# Designing a nanobody against a cation:proton antiporter regulatory subunit

The target is a cation:proton antiporter regulatory subunit from Bacillaceae.

Target sequence: MAFSDLIIEGCKVEKGAKSIGRTLGELAVRQNYDVTVIAIIKHNQDKLLNPGADALIEENDTLVLSGERNHLKKLSHQFL

Starting nanobody, numbered sequentially along the chain: EVQLVESGGGLVQAGGSLRLSCAASGSIFDILLMGWYRQAPGKQRVVVASILSNGVTYYSNSVKGRFTISRDNAKNTVYLQMNSLKPEDTAVYYCWLIDDDVKFYWGQGTQVTVSS

Computed backbone of the complex, before any changes:
Amino acid sequence: MAFSDLIIEGCKVEKGAKSIGRTLGELAVRQNYDVTVIAIIKHNQDKLLNPGADALIEENDTLVLSGERNHLKKLSHQFL
Amino acid sequence: EVQLVESGGGLVQAGGSLRLSCAASGSIFDILLMGWYRQAPGKQRVVVASILSNGVTYYSNSVKGRFTISRDNAKNTVYLQMNSLKPEDTAVYYCWLIDDDVKFYWGQGTQVTVSS
């Protein structure tokens, strides 16, 4: 089906998010949500570009995400 | 203030090629990501291609193998080479960029029309 309306959004990892302390690989973001993590802006403003599975998610990081709008909403609701 | 200047749009026959350019100017900040959206009449704006500051690229499935995005970091310029154009590629193409604060900037768009 060719209904992909891909968008790009920045999503902040808020206090209490279930993703805190886990890696991208542990969340399997691409496999479970069909979402690409383009970059992580760390809480200290360091940038991880095209991060790998070992990239750690921490409180106040901003994930730069690409995917269908509904997939981004599902990921954000569950983990961010 | 950041300004995005697009060029290269126009009318082309199906199977033809166009090259779009977009230069960012003004109060230039560190640029995280640059890319192109397109919007066909009556449809939502969708991502076509994007390129990270380190050169990693992303493409929508509808353009993979036909379109190539590239950037010249020294000029803060992004390019979109569009080959094997199809009537369904007809749209207004918008250049955009995202700075390190994840703030979005958009150009005014350039029309691409592909006739059969």

All structures and effects on binding here are computed from models of the interface rather than measured.

## CDR1 and CDR2 around the target's Ile38

What happens when CDR1 changes from leucine 33 to glutamate?

Result: Predicted affinity falls sharply. Leu33 rests against the target's Ile8 and Ile38, whereas the variant cannot be placed reliably. A charge probably suits these hydrophobic strand residues poorly.

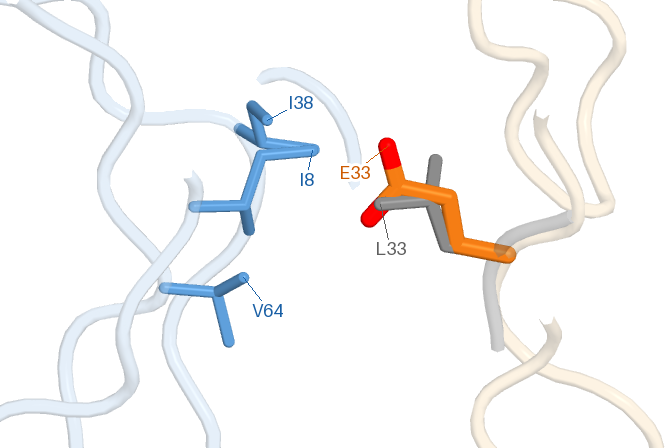
Leucine 33 to glutamate, overlaid on the earlier pose, with the old side chain gray, the new one orange and target Ile8, Ile38 and Val64 blue. Only one of the repeated predictions is pictured each time, with dashes for its possible hydrogen bonds; a bond that most other predictions lack is treated as absent in the text.

What about leucine 33 to glycine together with tyrosine 58 to aspartate in CDR2?

Result: This variant is predicted to bind more weakly. Like Leu33, Tyr58 touches target Ile38, and it also hydrogen-bonds to target Asn50. The new pose is uncertain, and either substitution could be responsible.

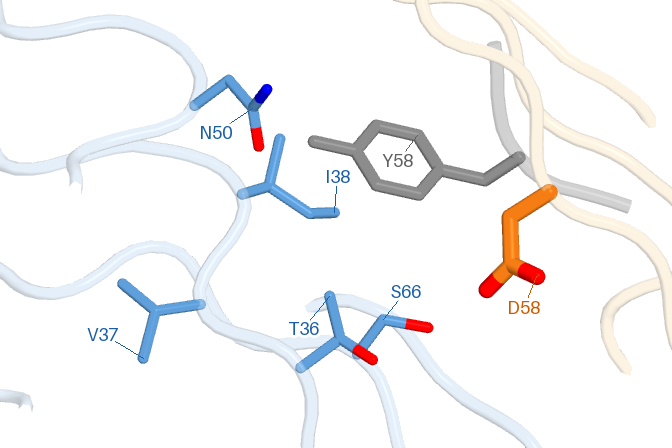
Tyrosine 58 to aspartate, near target Thr36, Ile38 and Asn50.

How does tyrosine 58 to isoleucine fare alongside valine 102 to phenylalanine in CDR3?

Result: The design is expected to be a much weaker binder. The original residues meet target Ile38 and Val64, respectively, but no dependable pose shows what their replacements do.

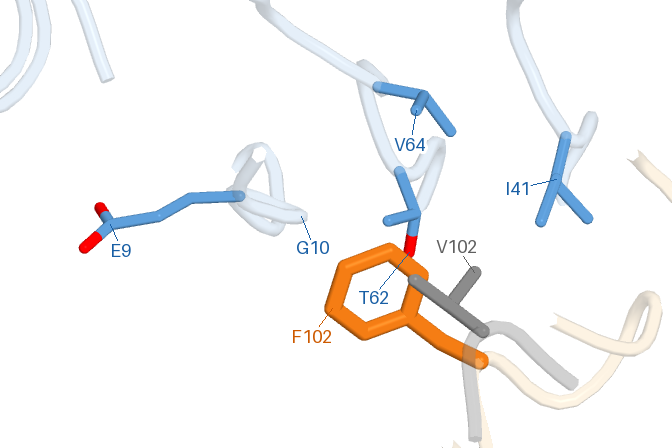
Valine 102 to phenylalanine, near target Glu9, Gly10 and Val64.

What follows from serine 53 to alanine plus tyrosine 58 to proline, both in CDR2?

Result: Predicted affinity drops steeply, leaving the starting design as the running best. Ser53 only grazes target Leu49, and the variant's placement is unresolved. Proline removes the aromatic ring and may distort the backbone, though its effect is not isolated.

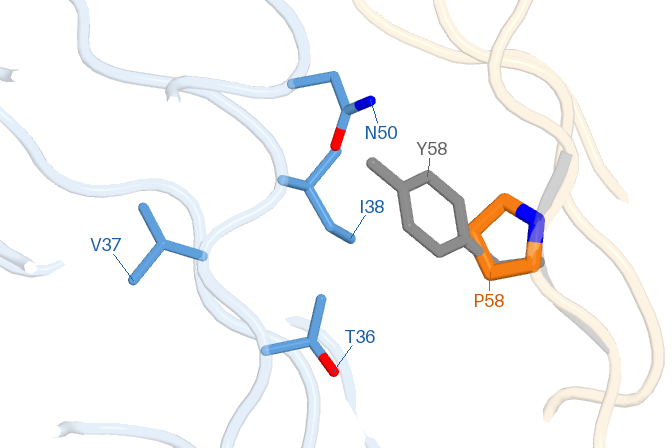
Tyrosine 58 to proline, overlaid on the earlier pose beside target Thr36, Ile38 and Asn50.

## Aromatic side chains facing the target's strands

What does changing phenylalanine 104 to glutamine in CDR3 do?

Result: The variant is predicted to bind much more tightly and becomes the running best. Phe104 lies against target Ile8, which Gln104 hardly reaches. Hydrogen bonds appear in the nanobody's framework, from Tyr37 to the backbone of target Ile8 and from Gln44 to target Arg69. Removing the bulky ring may let the framework settle against the target.

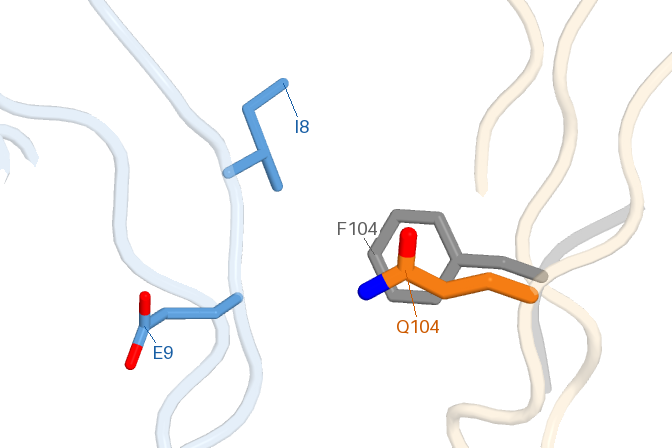
Phenylalanine 104 to glutamine, beside target Ile8 and Glu9.

With Gln104 carried forward, what is the effect of tyrosine 58 to phenylalanine?

Result: Predicted affinity rises, and Phe58 is kept. The ring still covers target Thr36 and Ile38, but the hydrogen bond to Asn50 disappears with the hydroxyl. The nanobody's Tyr37 also takes over from Val47 against target Ile7. Ring packing appears to matter more here than the hydrogen bond, which may not repay the cost of taking the hydroxyl out of water.

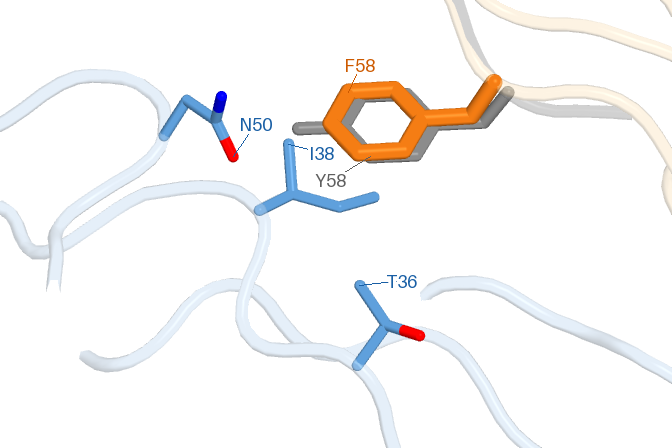
Tyrosine 58 to phenylalanine, with target Thr36, Ile38 and Asn50.

## CDR2 and CDR3 across the target's sheet

How does the running best respond to leucine 52 to valine in CDR2?

Result: It is predicted to bind far more weakly. Leu52 spans target Ile38, Leu49 and Asn50, while the shorter valine holds only Leu49. The nanobody's Leu33 also loses its packing against target Ile8 and Ile38, suggesting that these leucines work together. A new hydrogen bond from Asn54 to target Asn50 does not compensate.

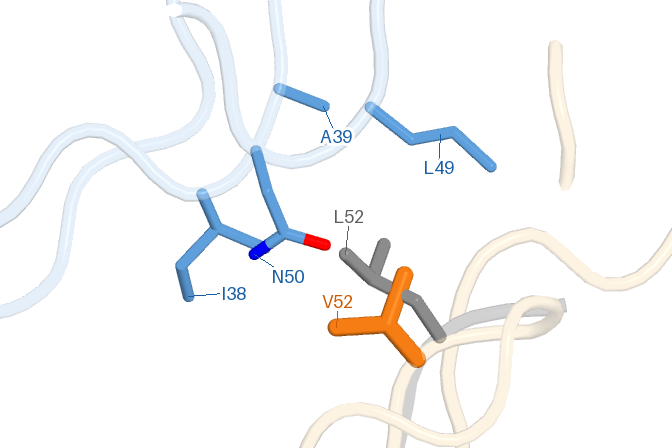
Leucine 52 to valine, among target Ile38, Ala39, Leu49 and Asn50.

What does valine 102 to phenylalanine do as a lone substitution?

Result: Predicted affinity falls a long way. Val102 sits lightly among target Gly10, Ile41, Thr62 and Val64. Phenylalanine presses more firmly on Glu9, Gly10 and Val64, but the nanobody's Leu33 loses target Ile38 and its Tyr37 loses target Ile7. The ring may act as a wedge, gaining local contact at the expense of the wider fit.

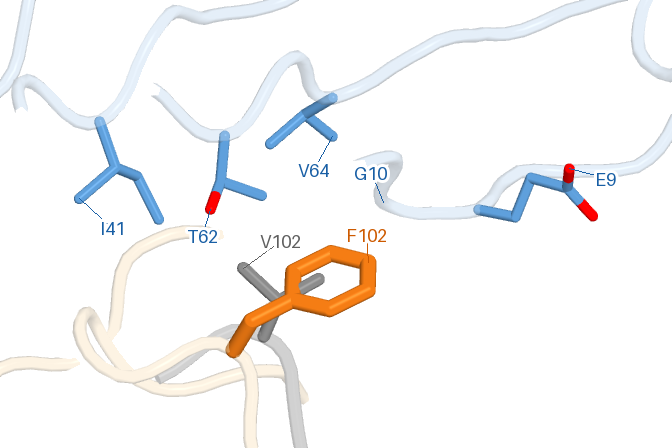
Valine 102 to phenylalanine, with target Glu9, Gly10, Ile41, Thr62 and Val64.

What is the outcome of leucine 52 to isoleucine?

Result: A much weaker binder is expected. Isoleucine keeps target Leu49 but gives up Ile38 and Asn50, and the nanobody's Leu33 again loses its packing. Val102 gains contact with target Val64, to no net benefit. Since leucine and isoleucine are the same size, shape seems to matter here.

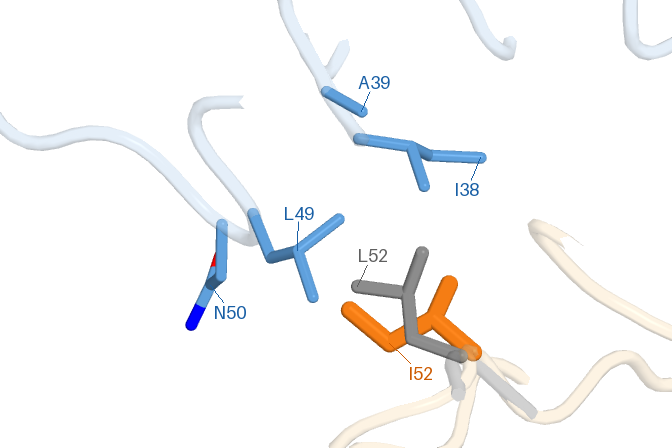
Leucine 52 to isoleucine, among target Ile38, Ala39, Leu49 and Asn50.

How does aspartate 100 to tryptophan in CDR3 turn out?

Result: Predicted affinity declines sharply. Asp100 forms a salt bridge with target Lys47. Tryptophan spreads over target Ile41, Lys47 and Leu49 but cannot pair with the charge, and the extra surface apparently does not replace that attraction.

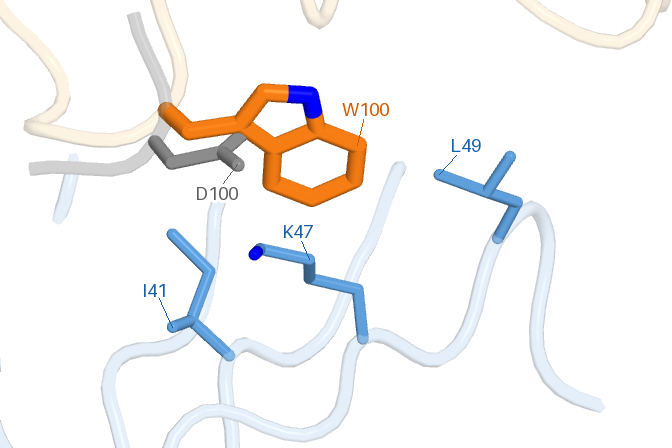
Aspartate 100 to tryptophan, beside target Ile41, Lys47 and Leu49.

What comes of serine 50 to glutamine in CDR2?

Result: The variant is predicted to bind much more weakly. Both side chains merely brush target Ile8 and Ile38, but other contacts shift. The nanobody's Ile98 and Gln104 engage target Ile8, while its Leu32, Leu33 and Tyr37 lose target Ala39, Ile8 and Ile7, respectively. The longer polar side chain may crowd its neighbours.

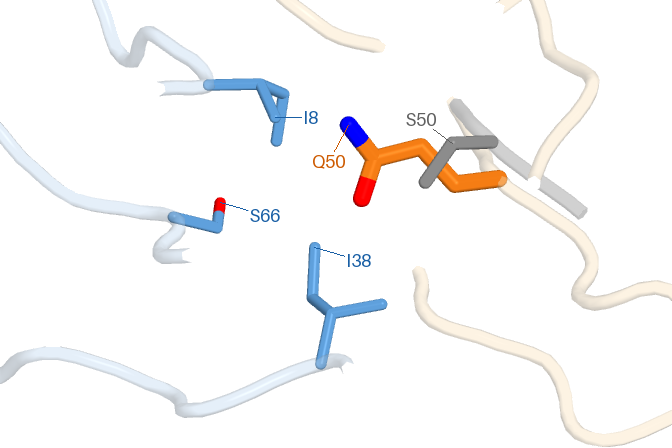
Serine 50 to glutamine, near target Ile8, Ile38 and Ser66.

What if CDR2 takes both serine 53 to threonine and asparagine 54 to arginine?

Result: Predicted affinity falls greatly. Position 53 still skims target Leu49 and position 54 still leans on it, while the nanobody's Tyr37 loses target Ile7. These contacts do not explain so large a drop or single out either substitution.

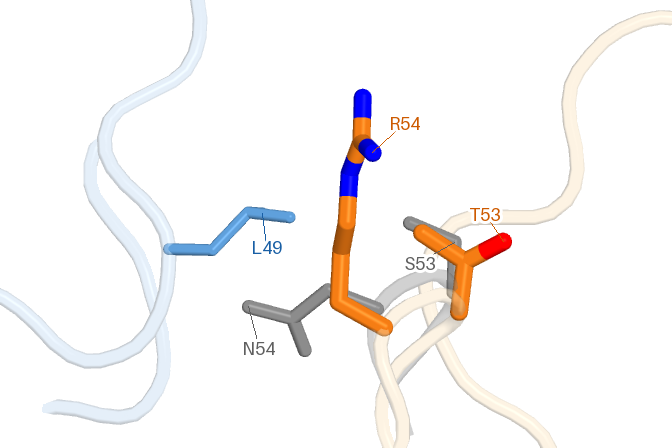
Serine 53 to threonine and asparagine 54 to arginine, beside target Leu49.

## The loops near the target's Gln45, Leu49 and Val64

What happens with isoleucine 98 to methionine and aspartate 101 to tyrosine in CDR3?

Result: The design is expected to be a stronger binder, and both substitutions join the running best. Ile98 only brushes target Ile8 and Val64, whereas the longer, flexible methionine settles on Val64. Tyr101 turns a faint contact with target Gln45 into packing, and the nanobody's Asp100 gains a backbone hydrogen bond with Gln45. Neither substitution can be credited alone.

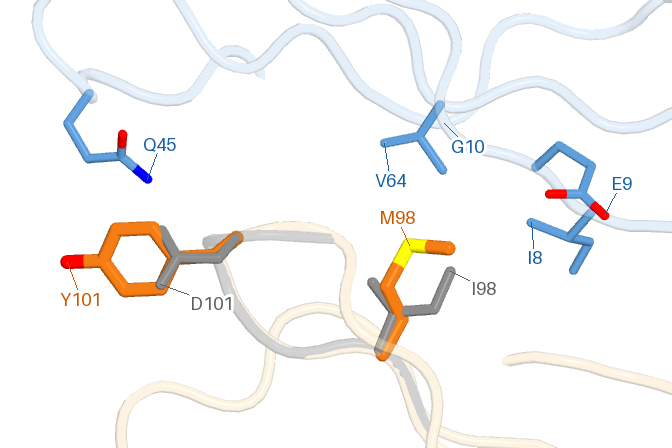
Isoleucine 98 to methionine and aspartate 101 to tyrosine, with target Ile8, Gln45 and Val64.

How does leucine 32 to valine in CDR1 compare?

Result: Predicted affinity is about the same, so Leu32 stays. In this design it makes only glancing contact with target Ala39, Ile41, Lys47, Leu49 and Val64. Valine skims the same patch apart from Val64, so there is probably little to lose.

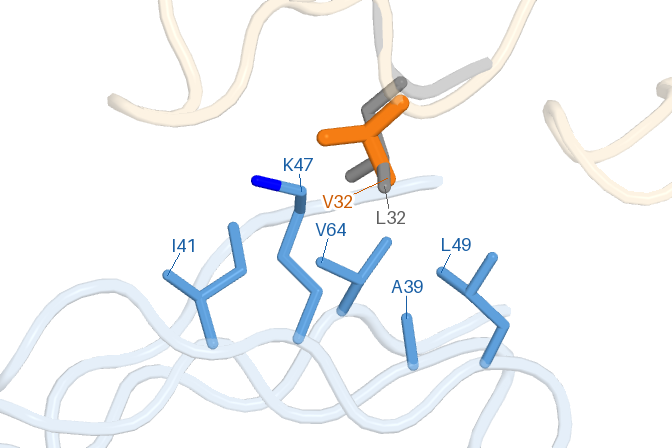
Leucine 32 to valine, near target Ala39, Ile41, Lys47, Leu49 and Val64.

What does leucine 52 to alanine do?

Result: The variant is predicted to bind more weakly. Alanine keeps no lasting contact with the target, leaving Ile38, Leu49 and Asn50. The nanobody's Leu33 loses target Ile8, although its Leu32 gains Val64. Valine and isoleucine cost more, so branching near the backbone may carry its own penalty, but those variants come from an earlier running best.

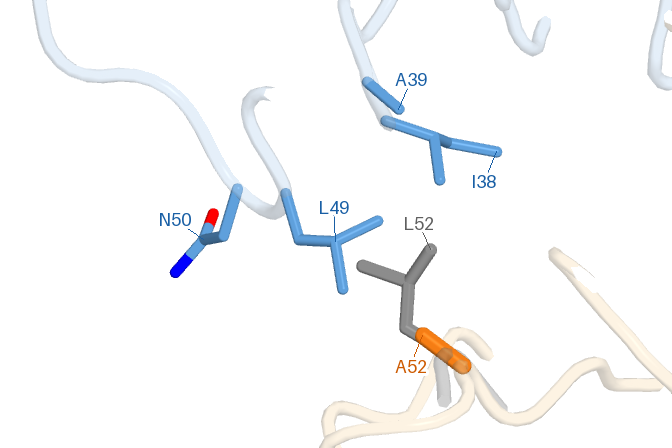
Leucine 52 to alanine, among target Ile38, Ala39, Leu49 and Asn50.

What is the effect of tyrosine 101 to asparagine?

Result: Predicted binding is essentially unchanged, and Tyr101 is retained. Asparagine scarcely reaches target Gln45, and the backbone hydrogen bond between that residue and the nanobody's Asp100 is lost, so these contacts seem dispensable. The earlier gain may therefore come from Met98, from removing the charge of Asp101, or from both.

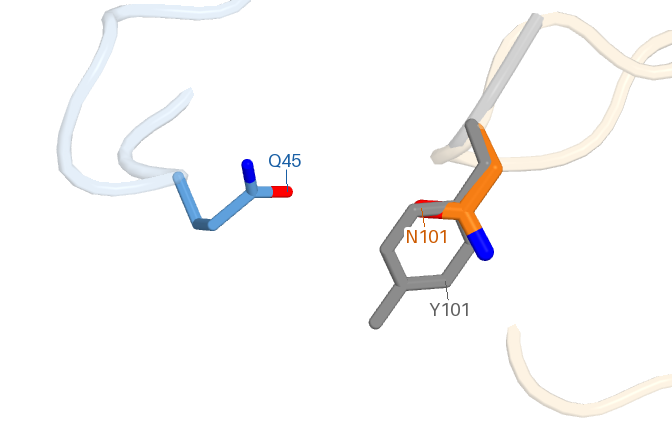
Tyrosine 101 to asparagine, beside target Gln45.

## The whole interface

The best design combines tyrosine 58 to phenylalanine, isoleucine 98 to methionine, aspartate 101 to tyrosine and phenylalanine 104 to glutamine. It is predicted to bind far more tightly than the starting nanobody, with a confidently modelled interface.

Final sequence: EVQLVESGGGLVQAGGSLRLSCAASGSIFDILLMGWYRQAPGKQRVVVASILSNGVTFYSNSVKGRFTISRDNAKNTVYLQMNSLKPEDTAVYYCWLMDDYVKQYWGQGTQVTVSS

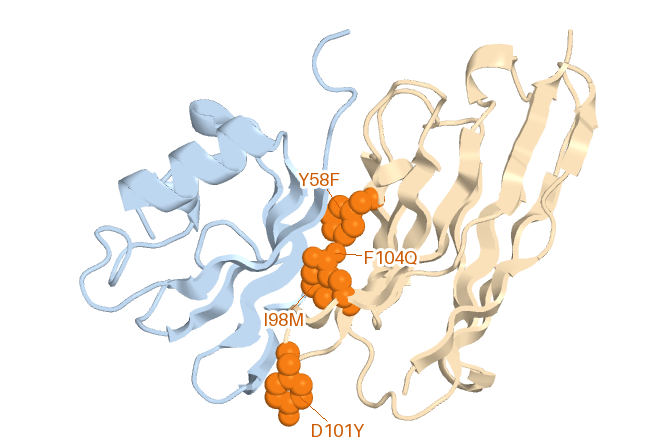
The final complex, with the target pale blue, the nanobody pale orange and the substituted side chains as orange spheres.

The predictions favor a closely fitted hydrophobic surface over the target's Ile8 and Ile38, supplied by the nanobody's Leu33, Leu52, Phe58 and Trp96. Leucine outperforms every replacement tried at 52, and phenylalanine is preferred to tyrosine at 58. Beside this patch, the framework's Val47, Tyr37 and Gln44 hydrogen-bond to target Leu6, Ile8 and Arg69, respectively, though these positions and Trp96 are untested.

In CDR3, the predictions favor aspartate at 100 to pair with target Lys47, glutamine over phenylalanine at 104, and methionine at 98 together with an uncharged tyrosine or asparagine at 101. In CDR1, position 32 accepts leucine or valine.

They disfavor a negative charge at nanobody position 33, shorter or beta-branched residues at 52, glutamine in place of the small Ser50, and large aromatic side chains at 100 or 102, even where these add local contact.